# Tracing side-chain swaps in a minibinder against a DUF6378 protein

The target was a DUF6378 domain-containing protein from Lachnoanaerobaculum.

Target sequence: MTRIEILDLANECVCGDRNLQYGEPEDNFNTIAEFWSTFLGIRIAAPQVAAMMILLKTARIKASAGRDKDSWVDVAGYSACGGELMFGGEEQGGKNDGR

Starting minibinder: SLTEEEKKERVERSLIFLDGFEEEAKRLFAEGNKADATYYGLVGIYLGDIIINAAEKDGVSPEDLERIRERVERLDRLVDEIN

Backbone model:
């Protein structure tokens, strides 16, 4: 499997056809971060949740001796989600003006 | 800055939070799901490091910091037992 194929699969997983379900993984990470921050009284950021998921998938890669293709794909996808949470611009009120 | 009461409340919530990861990991291990049990243990350890760093910055007492560190150490031993 090539890097292009891995990136294509990651793109499909995080941006693909989601006609039926809750949307972006980033929205889930924001929600998790908000609940944990409120409960703990400390700041946990959504990119840290994404980084935590990357670490979990890395542990699965180790446990499978690198043979778990889905975990490699998930690392790429969650990295894109975490990067967008940090640099995507929507948190600064940069609305698409999607009227 | 936090009052002493606020620091104590955050410590207690942190312990409840980490205990929740330990309880879930133990439940999954008892069900034979070693992979998911390992993941919950590792998540708890990672979050525990974030919690300890924040508690140090907030001036939490050494005694209460040790209570949090004890939870992380238990999670670490549990992960070792599972694997």
């Amino acid at each position: 499997m090539t890097r292009i194929e891995i990136l294509d699969l990651a793109n499909e997983c995080v941006c693909g056809d989601r006609n039926l379900q809750y949307g972006e993984p980033e929205d889930n990470f924001n929600t998790i971060a908000e609940f944990w921050s409120t409960f703990l009284g400390i700041r946990i950021a959504a990119p840290q949740v994404a980084a935590m998921m990357i670490l979990l998938k890395t542990a699965r890669i180790k446990a499978s001796a690198g043979r778990d293709k889905d975990s490699w794909v998930d690392v790429a996808g969650y990295s894109a989600c975490g990067g967008e949470l940090m640099f995507g611009g929507e948190e600064q009120g940069g609305k698409n003006d999607g009227r | 800055s936090l009052t002493e009461e606020e620091k104590k409340e955050r410590v207690e919530r942190s312990l409840i939070f980490l205990d929740g990861f330990e309880e879930e990991a133990k439940r999954l291990f008892a069900e034979g799901n070693k992979a998911d049990a390992t993941y919950y243990g590792l998540v708890g350890i990672y979050l525990g490091d974030i919690i300890i760093n924040a508690a140090e910055k907030d001036g939490v007492s050494p005694e209460d910091l040790e209570r949090i560190r004890e939870r992380v150490e238990r999670l670490d031993r549990l992960v070792d037992e599972i694997n």

Every structure and every effect on binding described here was computed, not measured.

## Step 1: T3S/A55L

Neither Thr3, in a binder loop, nor Ala55, on the binder's second helix, had a steady contact with the target. Swapping both was predicted to boost binding, and this design became the reference, the baseline for further swaps.

Ser3 still had no partner, but Leu55 rested against target Ile42, and binder Ile50 gained contacts with target Ile44 and Gln48. The added hydrophobic packing was a plausible cause, although neither swap was tried alone.

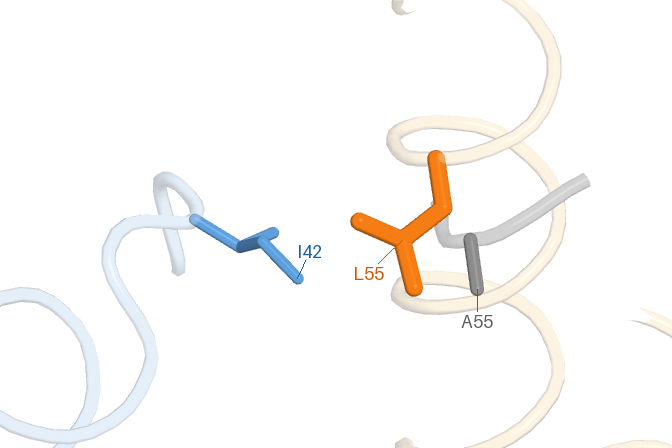
A55L beside target Ile42, with the old side chain in gray, the new one in orange and the target in blue. The close-ups each come from a single predicted structure, whose polar contacts are dashed; the discussion ignores those that don't recur across predictions.

## Step 2: D58A

Asp58, on the binder's second helix, made no lasting contact with the target. Alanine left predicted affinity about the same, and the swap was not kept. Ala58 found no partner either, suggesting that the charge here mattered little to the interface.

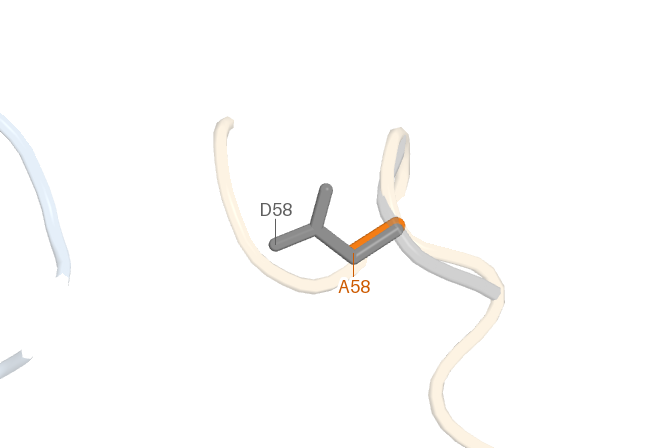
D58A, with no target residue near enough to be drawn.

## Step 3: A54I

Ala54, on the same helix, lay against target Ile42. Isoleucine in its place was expected to reduce affinity, so alanine stayed. The variant could not be placed on the target with confidence, leaving its contacts unknown. A larger, branched side chain may not have fitted where a methyl group had.

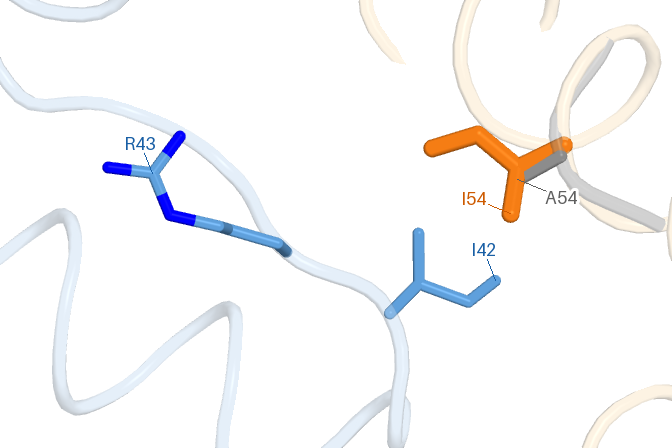
A54I with target Ile42 and Arg43.

## Step 4: Y39W/D76A

Binder Tyr39, on the second helix, touched target Leu56, while Asp76, on the third, had no steady partner. The double swap was predicted to bind better and became the reference.

Trp39 kept the contact with target Leu56, reached Leu55 and hydrogen-bonded to the backbone of Met52. Ala76 made no steady contact, and binder Tyr46 lost touch with target Gln48. The indole's broad face and NH donor may have helped, but their effect could not be separated from removing the charge at binder position 76.

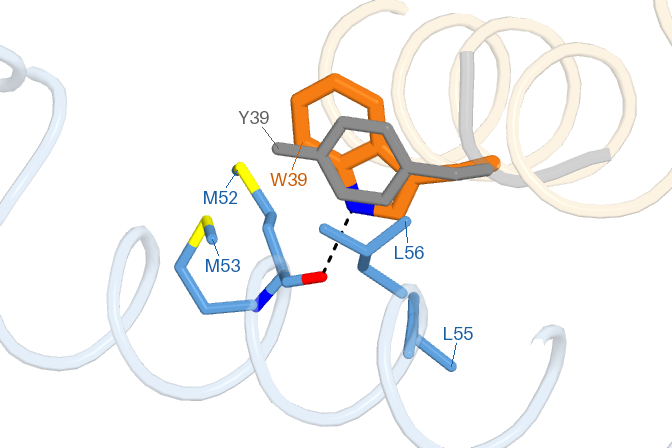
Y39W among target Met52, Met53, Leu55 and Leu56.

## Step 5: R10H/F17D

On the binder's first helix, Arg10 lay against target Gly41 and hydrogen-bonded to its backbone, while Phe17 nestled among target Trp36, Phe39 and Leu40. Replacing both was predicted to diminish binding sharply, and the reference stood.

No reliable binding arrangement emerged. Aspartate would put a charge in a hydrophobic patch, and histidine might fall short of the target backbone, so either swap could have been responsible.

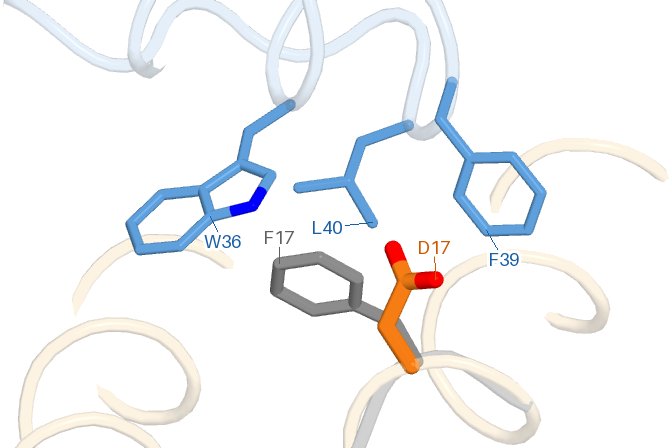
F17D, overlaid on the earlier design's pose, with target Trp36, Phe39 and Leu40.

## Step 6: V43W

Val43, on the binder's second helix, touched target Met52. With tryptophan there, the design was predicted to bind far worse and was set aside.

Trp43 reached target Trp36, Met52, Met53 and Leu56 and hydrogen-bonded to the Met52 backbone, while binder Tyr46 picked up target Gln48 and Leu55. However, binder Trp39 lost its own bond to that backbone and its contact with target Leu55. The two indoles, a helical turn apart, may have competed for one site, a cost that the added contacts apparently did not repay.

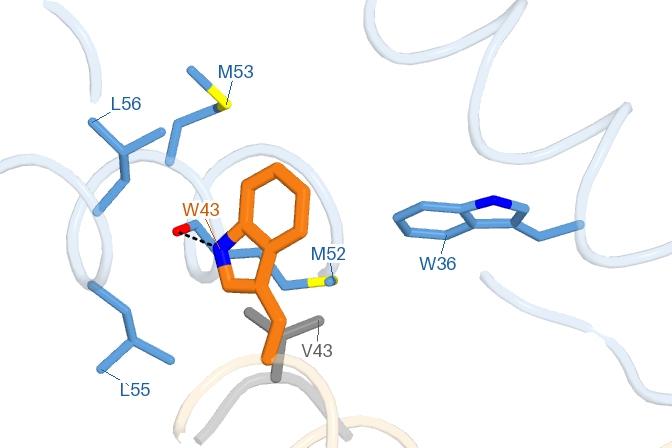
V43W with target Trp36, Met52, Met53, Leu55 and Leu56.

## Step 7: R10K

Binder Arg10, the hydrogen-bond partner of target Gly41, became lysine. Predicted binding was essentially unchanged, and the reference kept arginine. Lys10 reproduced both the packing and the backbone bond, suggesting that either long, positively charged donor could serve.

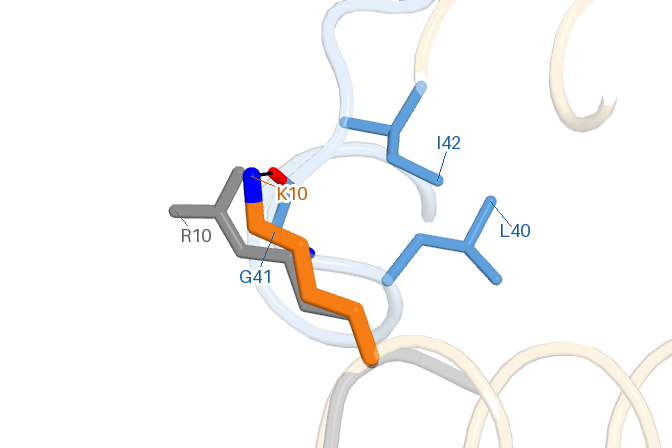
R10K beside target Leu40, Gly41 and Ile42.

## Step 8: R10Y/L55W

Aromatic residues replaced binder Arg10, which bonded to target Gly41, and binder Leu55, which touched target Ile42. Together they were expected to reduce affinity greatly, and neither was kept. The modelled complex was too uncertain to show contacts. Loss of the flexible donor, crowding by tryptophan, or both could have caused the drop.

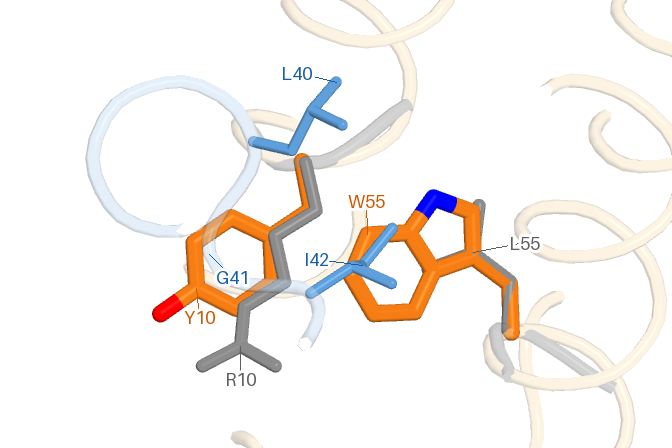
R10Y/L55W, overlaid on the earlier design's pose, with target Leu40, Gly41 and Ile42.

## Step 9: R13M/F21H

On the binder's first helix, Arg13 leaned on target Phe39 and hydrogen-bonded to its backbone, and Phe21 met target Trp36. This pair of swaps was predicted to diminish binding and was dropped.

Met13 preserved the packing but not the bond, and His21 had no steady contact, although binder Tyr46 regained target Gln48. Each swap removed an interaction, so both may have contributed.

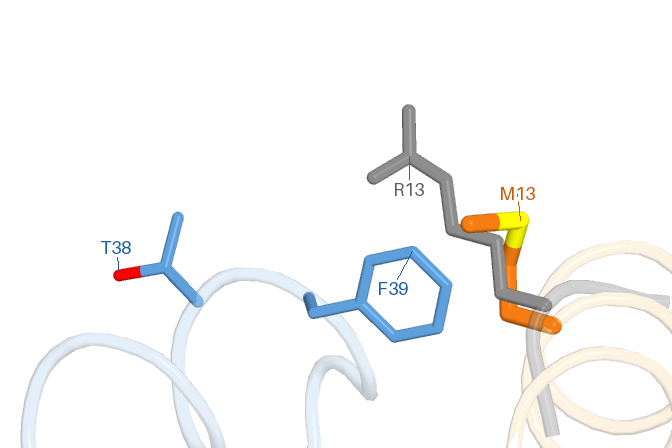
R13M with target Thr38 and Phe39.

## Step 10: L47A

Leu47, on the binder's second helix, contacted target Trp36, Ile44 and Met52. Trimming it to alanine made little difference to expected affinity, and leucine was retained.

Ala47 only grazed target Met52, and binder Ile50 lost target Ile44, while binder Val43 gained target Trp36. That repacking may have compensated, making a well-connected residue less essential than it looked.

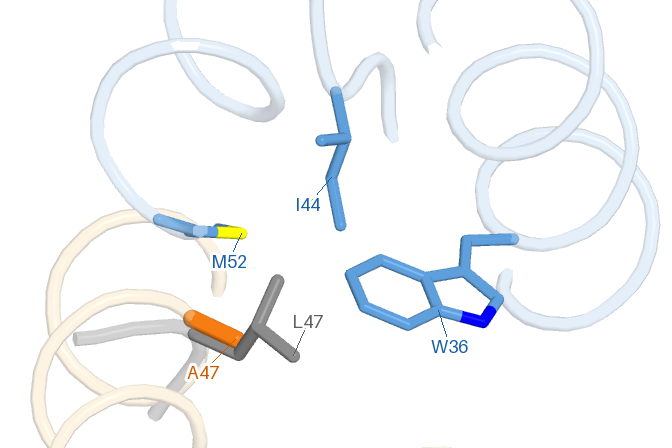
L47A with target Trp36, Ile44 and Met52.

## Step 11: V43L

Binder Val43, resting on target Met52, was lengthened to leucine. The variant was predicted to bind worse, so valine remained. Leu43 touched the same residue, and the contacts did not explain the loss. Taken with V43W, the result suggested limited room at this position.

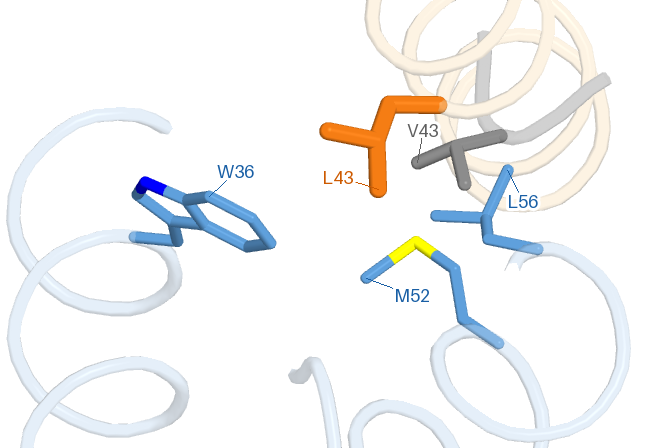
V43L near target Trp36, Met52 and Leu56.

## Step 12: R10L

Leucine replaced binder Arg10 at its contact with target Gly41. This single swap was expected to reduce affinity severely and was discarded. No dependable pose was found. Since lysine had been tolerated, the likely problem was leucine's lack of a long, charged side chain able to donate a hydrogen bond.

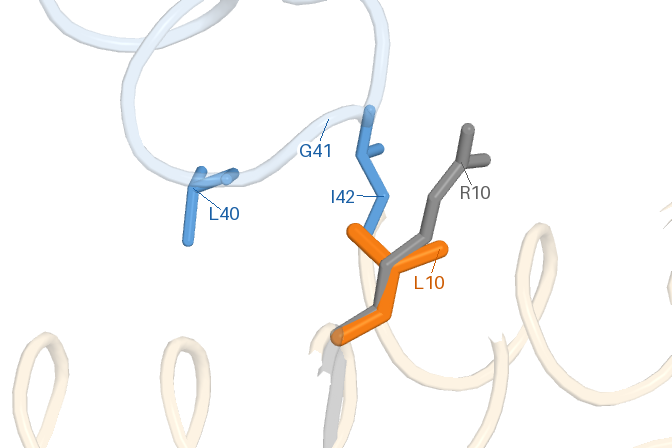
R10L, overlaid on the earlier design's pose, with target Leu40, Gly41 and Ile42.

## Step 13: W39G

Binder Trp39 covered target Leu55 and Leu56 and bonded to the backbone of Met52. Removing its side chain was expected to enhance affinity, and the glycine variant became the reference.

Gly39 only brushed target Leu56 and Ala59. Around it, binder Tyr40 and Val43 gained target Leu56, and binder Tyr46 gained target Leu55, though binder Leu47 and Ile50 lost target Ile44. Without the ring, the helix probably settled differently, letting neighbouring residues do the packing.

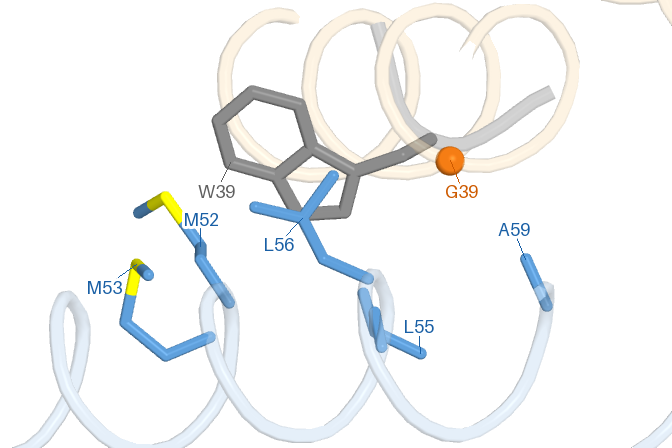
W39G with target Met52, Met53, Leu55, Leu56 and Ala59.

## Step 14: F21Y/L47I

Binder Phe21 touched target Trp36, and binder Leu47 touched both that residue and target Met52. These two conservative swaps were predicted to diminish binding, leaving the reference unchanged.

Tyr21 and Ile47 kept the same partners, so the contacts offered no explanation. The added hydroxyl or the shifted branch point might have fitted less comfortably.

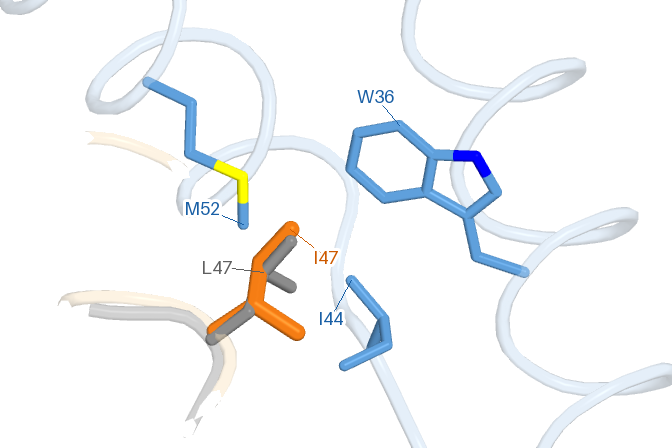
L47I with target Trp36, Ile44 and Met52.

## Step 15: R13E/L42K

Binder Arg13 bonded to the backbone of target Phe39, while Leu42, on the binder's second helix, skimmed target Leu55. The doubly swapped design was predicted to bind much worse and was not carried forward.

Its placement on the target was uncertain. Glutamate cannot stand in for arginine as a donor, and lysine would bring a charge near a hydrophobic surface, so either could have hurt.

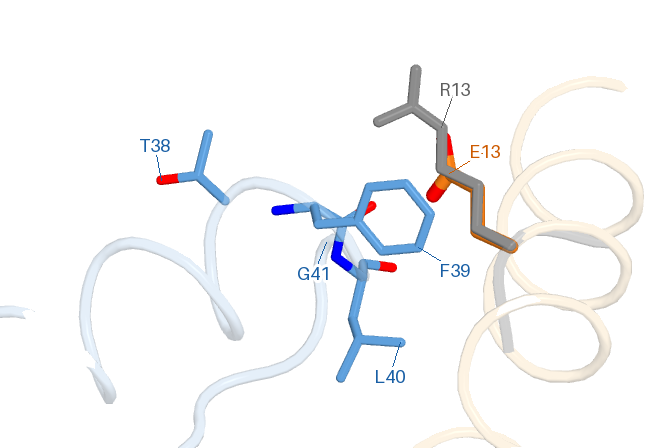
R13E, overlaid on the earlier design's pose, with target Thr38, Phe39, Leu40 and Gly41.

## Step 16: D36E/G39F

On the binder's second helix, Asp36 formed a salt bridge with target Arg60, and Gly39 lightly touched target Leu56 and Ala59. Changing both was expected to reduce affinity markedly, and the reference held.

Glu36 preserved the salt bridge. Binder Phe39 met target Leu56, which binder Tyr40 and Val43 lost. Binder Leu47 and Ile50 regained target Ile44, and binder Asn83 packed against target Lys62. The ring seemed the likelier cause, though this pair alone could not establish that.

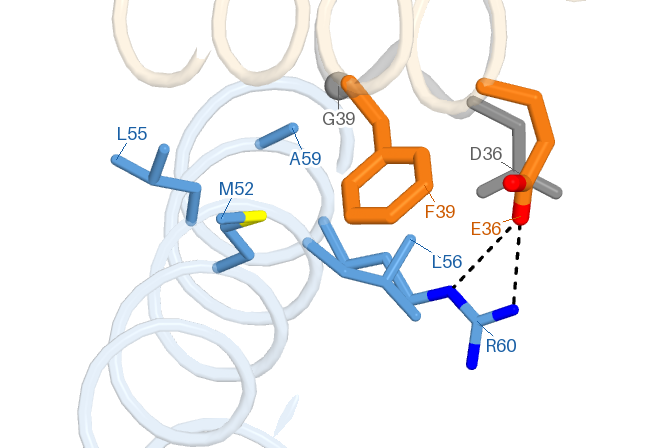
D36E/G39F with target Met52, Leu55, Leu56, Ala59 and Arg60.

## Step 17: G39F

Binder Gly39, just within reach of target Leu56 and Ala59, became phenylalanine with no accompanying swap. This was predicted to diminish binding steeply, so glycine stayed.

The ring again took target Leu56 from binder Tyr40 and Val43, while binder Ile50 and Asn83 gained packing with target Ile44 and Lys62, respectively. G39F was thus sufficient for a large predicted loss. Phenylalanine probably displaced its neighbours without offering the hydrogen bond that tryptophan had made.

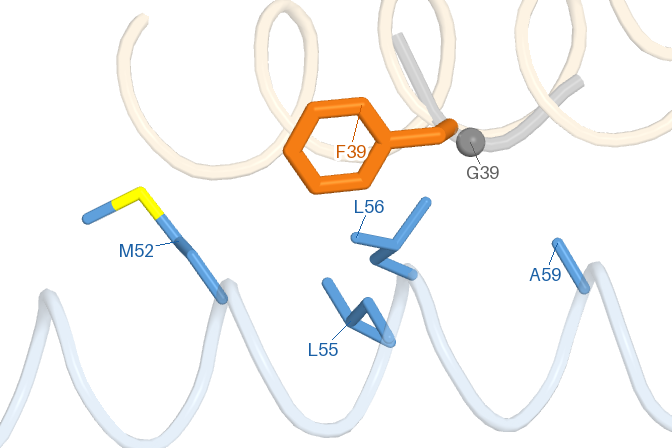
G39F with target Met52, Leu55, Leu56 and Ala59.

## Step 18: I16K/D36Y

Ile16, on the binder's first helix, made glancing contact with target Phe39, and binder Asp36 paired with target Arg60. With both swapped, the design was predicted to bind worse and was not adopted.

Lys16 remained marginal. Tyr36 lay against target Arg60 without a salt bridge, and binder Tyr40 lost target Leu56. Losing the charge pair was a plausible cause, but D36Y was never tried alone.

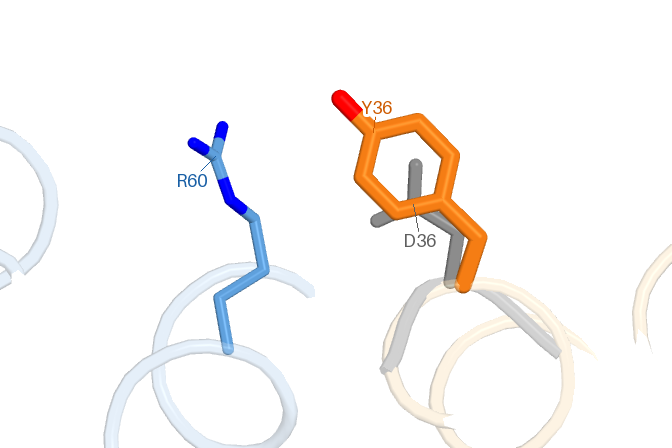
D36Y beside target Arg60.

## The design carrying T3S/Y39G/A55L/D76A

The best design was the reference from step 13, which also inherited swaps from steps 1 and 4. It was predicted to bind far better than the starting minibinder, and its interface was modelled with confidence.

Final sequence: SLSEEEKKERVERSLIFLDGFEEEAKRLFAEGNKADATGYGLVGIYLGDIIINALEKDGVSPEDLERIRERVERLARLVDEIN

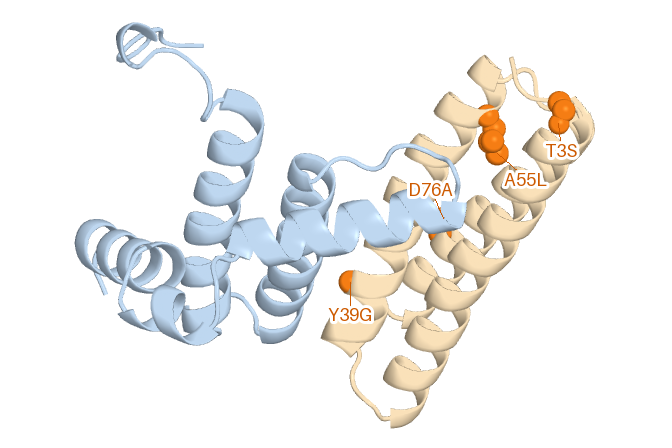
The whole final complex, with the target in pale blue, the binder in pale orange and the side chains that differ from the start as orange spheres.

## What the predictions favored against this target

On the binder's first helix, the predictions favored long, positively charged donors facing the target backbone: arginine or lysine at position 10 for target Gly41, and arginine at 13 for target Phe39. Binder Phe17 and Phe21 covered the hydrophobic patch around target Trp36. The evidence for binder positions 13, 17 and 21 came only from paired swaps.

On the second helix, they favored small residues where the fit appeared tight: Gly39, Val43 and Ala54. Larger hydrophobic groups worked alongside these, with binder Tyr40 on target Leu56, binder Tyr46 on target Met52 and Leu55, and binder Ile51 and Leu55 on target Ile42. Binder position 47 tolerated alanine, and an acidic residue at 36 complemented target Arg60.

The predictions argued most directly against leucine at binder position 10, phenylalanine at 39 and extra bulk at 43 or 54. Paired swaps also cautioned against acidic residues at 13 or 17. A side chain that gained contacts of its own could still lower predicted affinity when its neighbours lost theirs.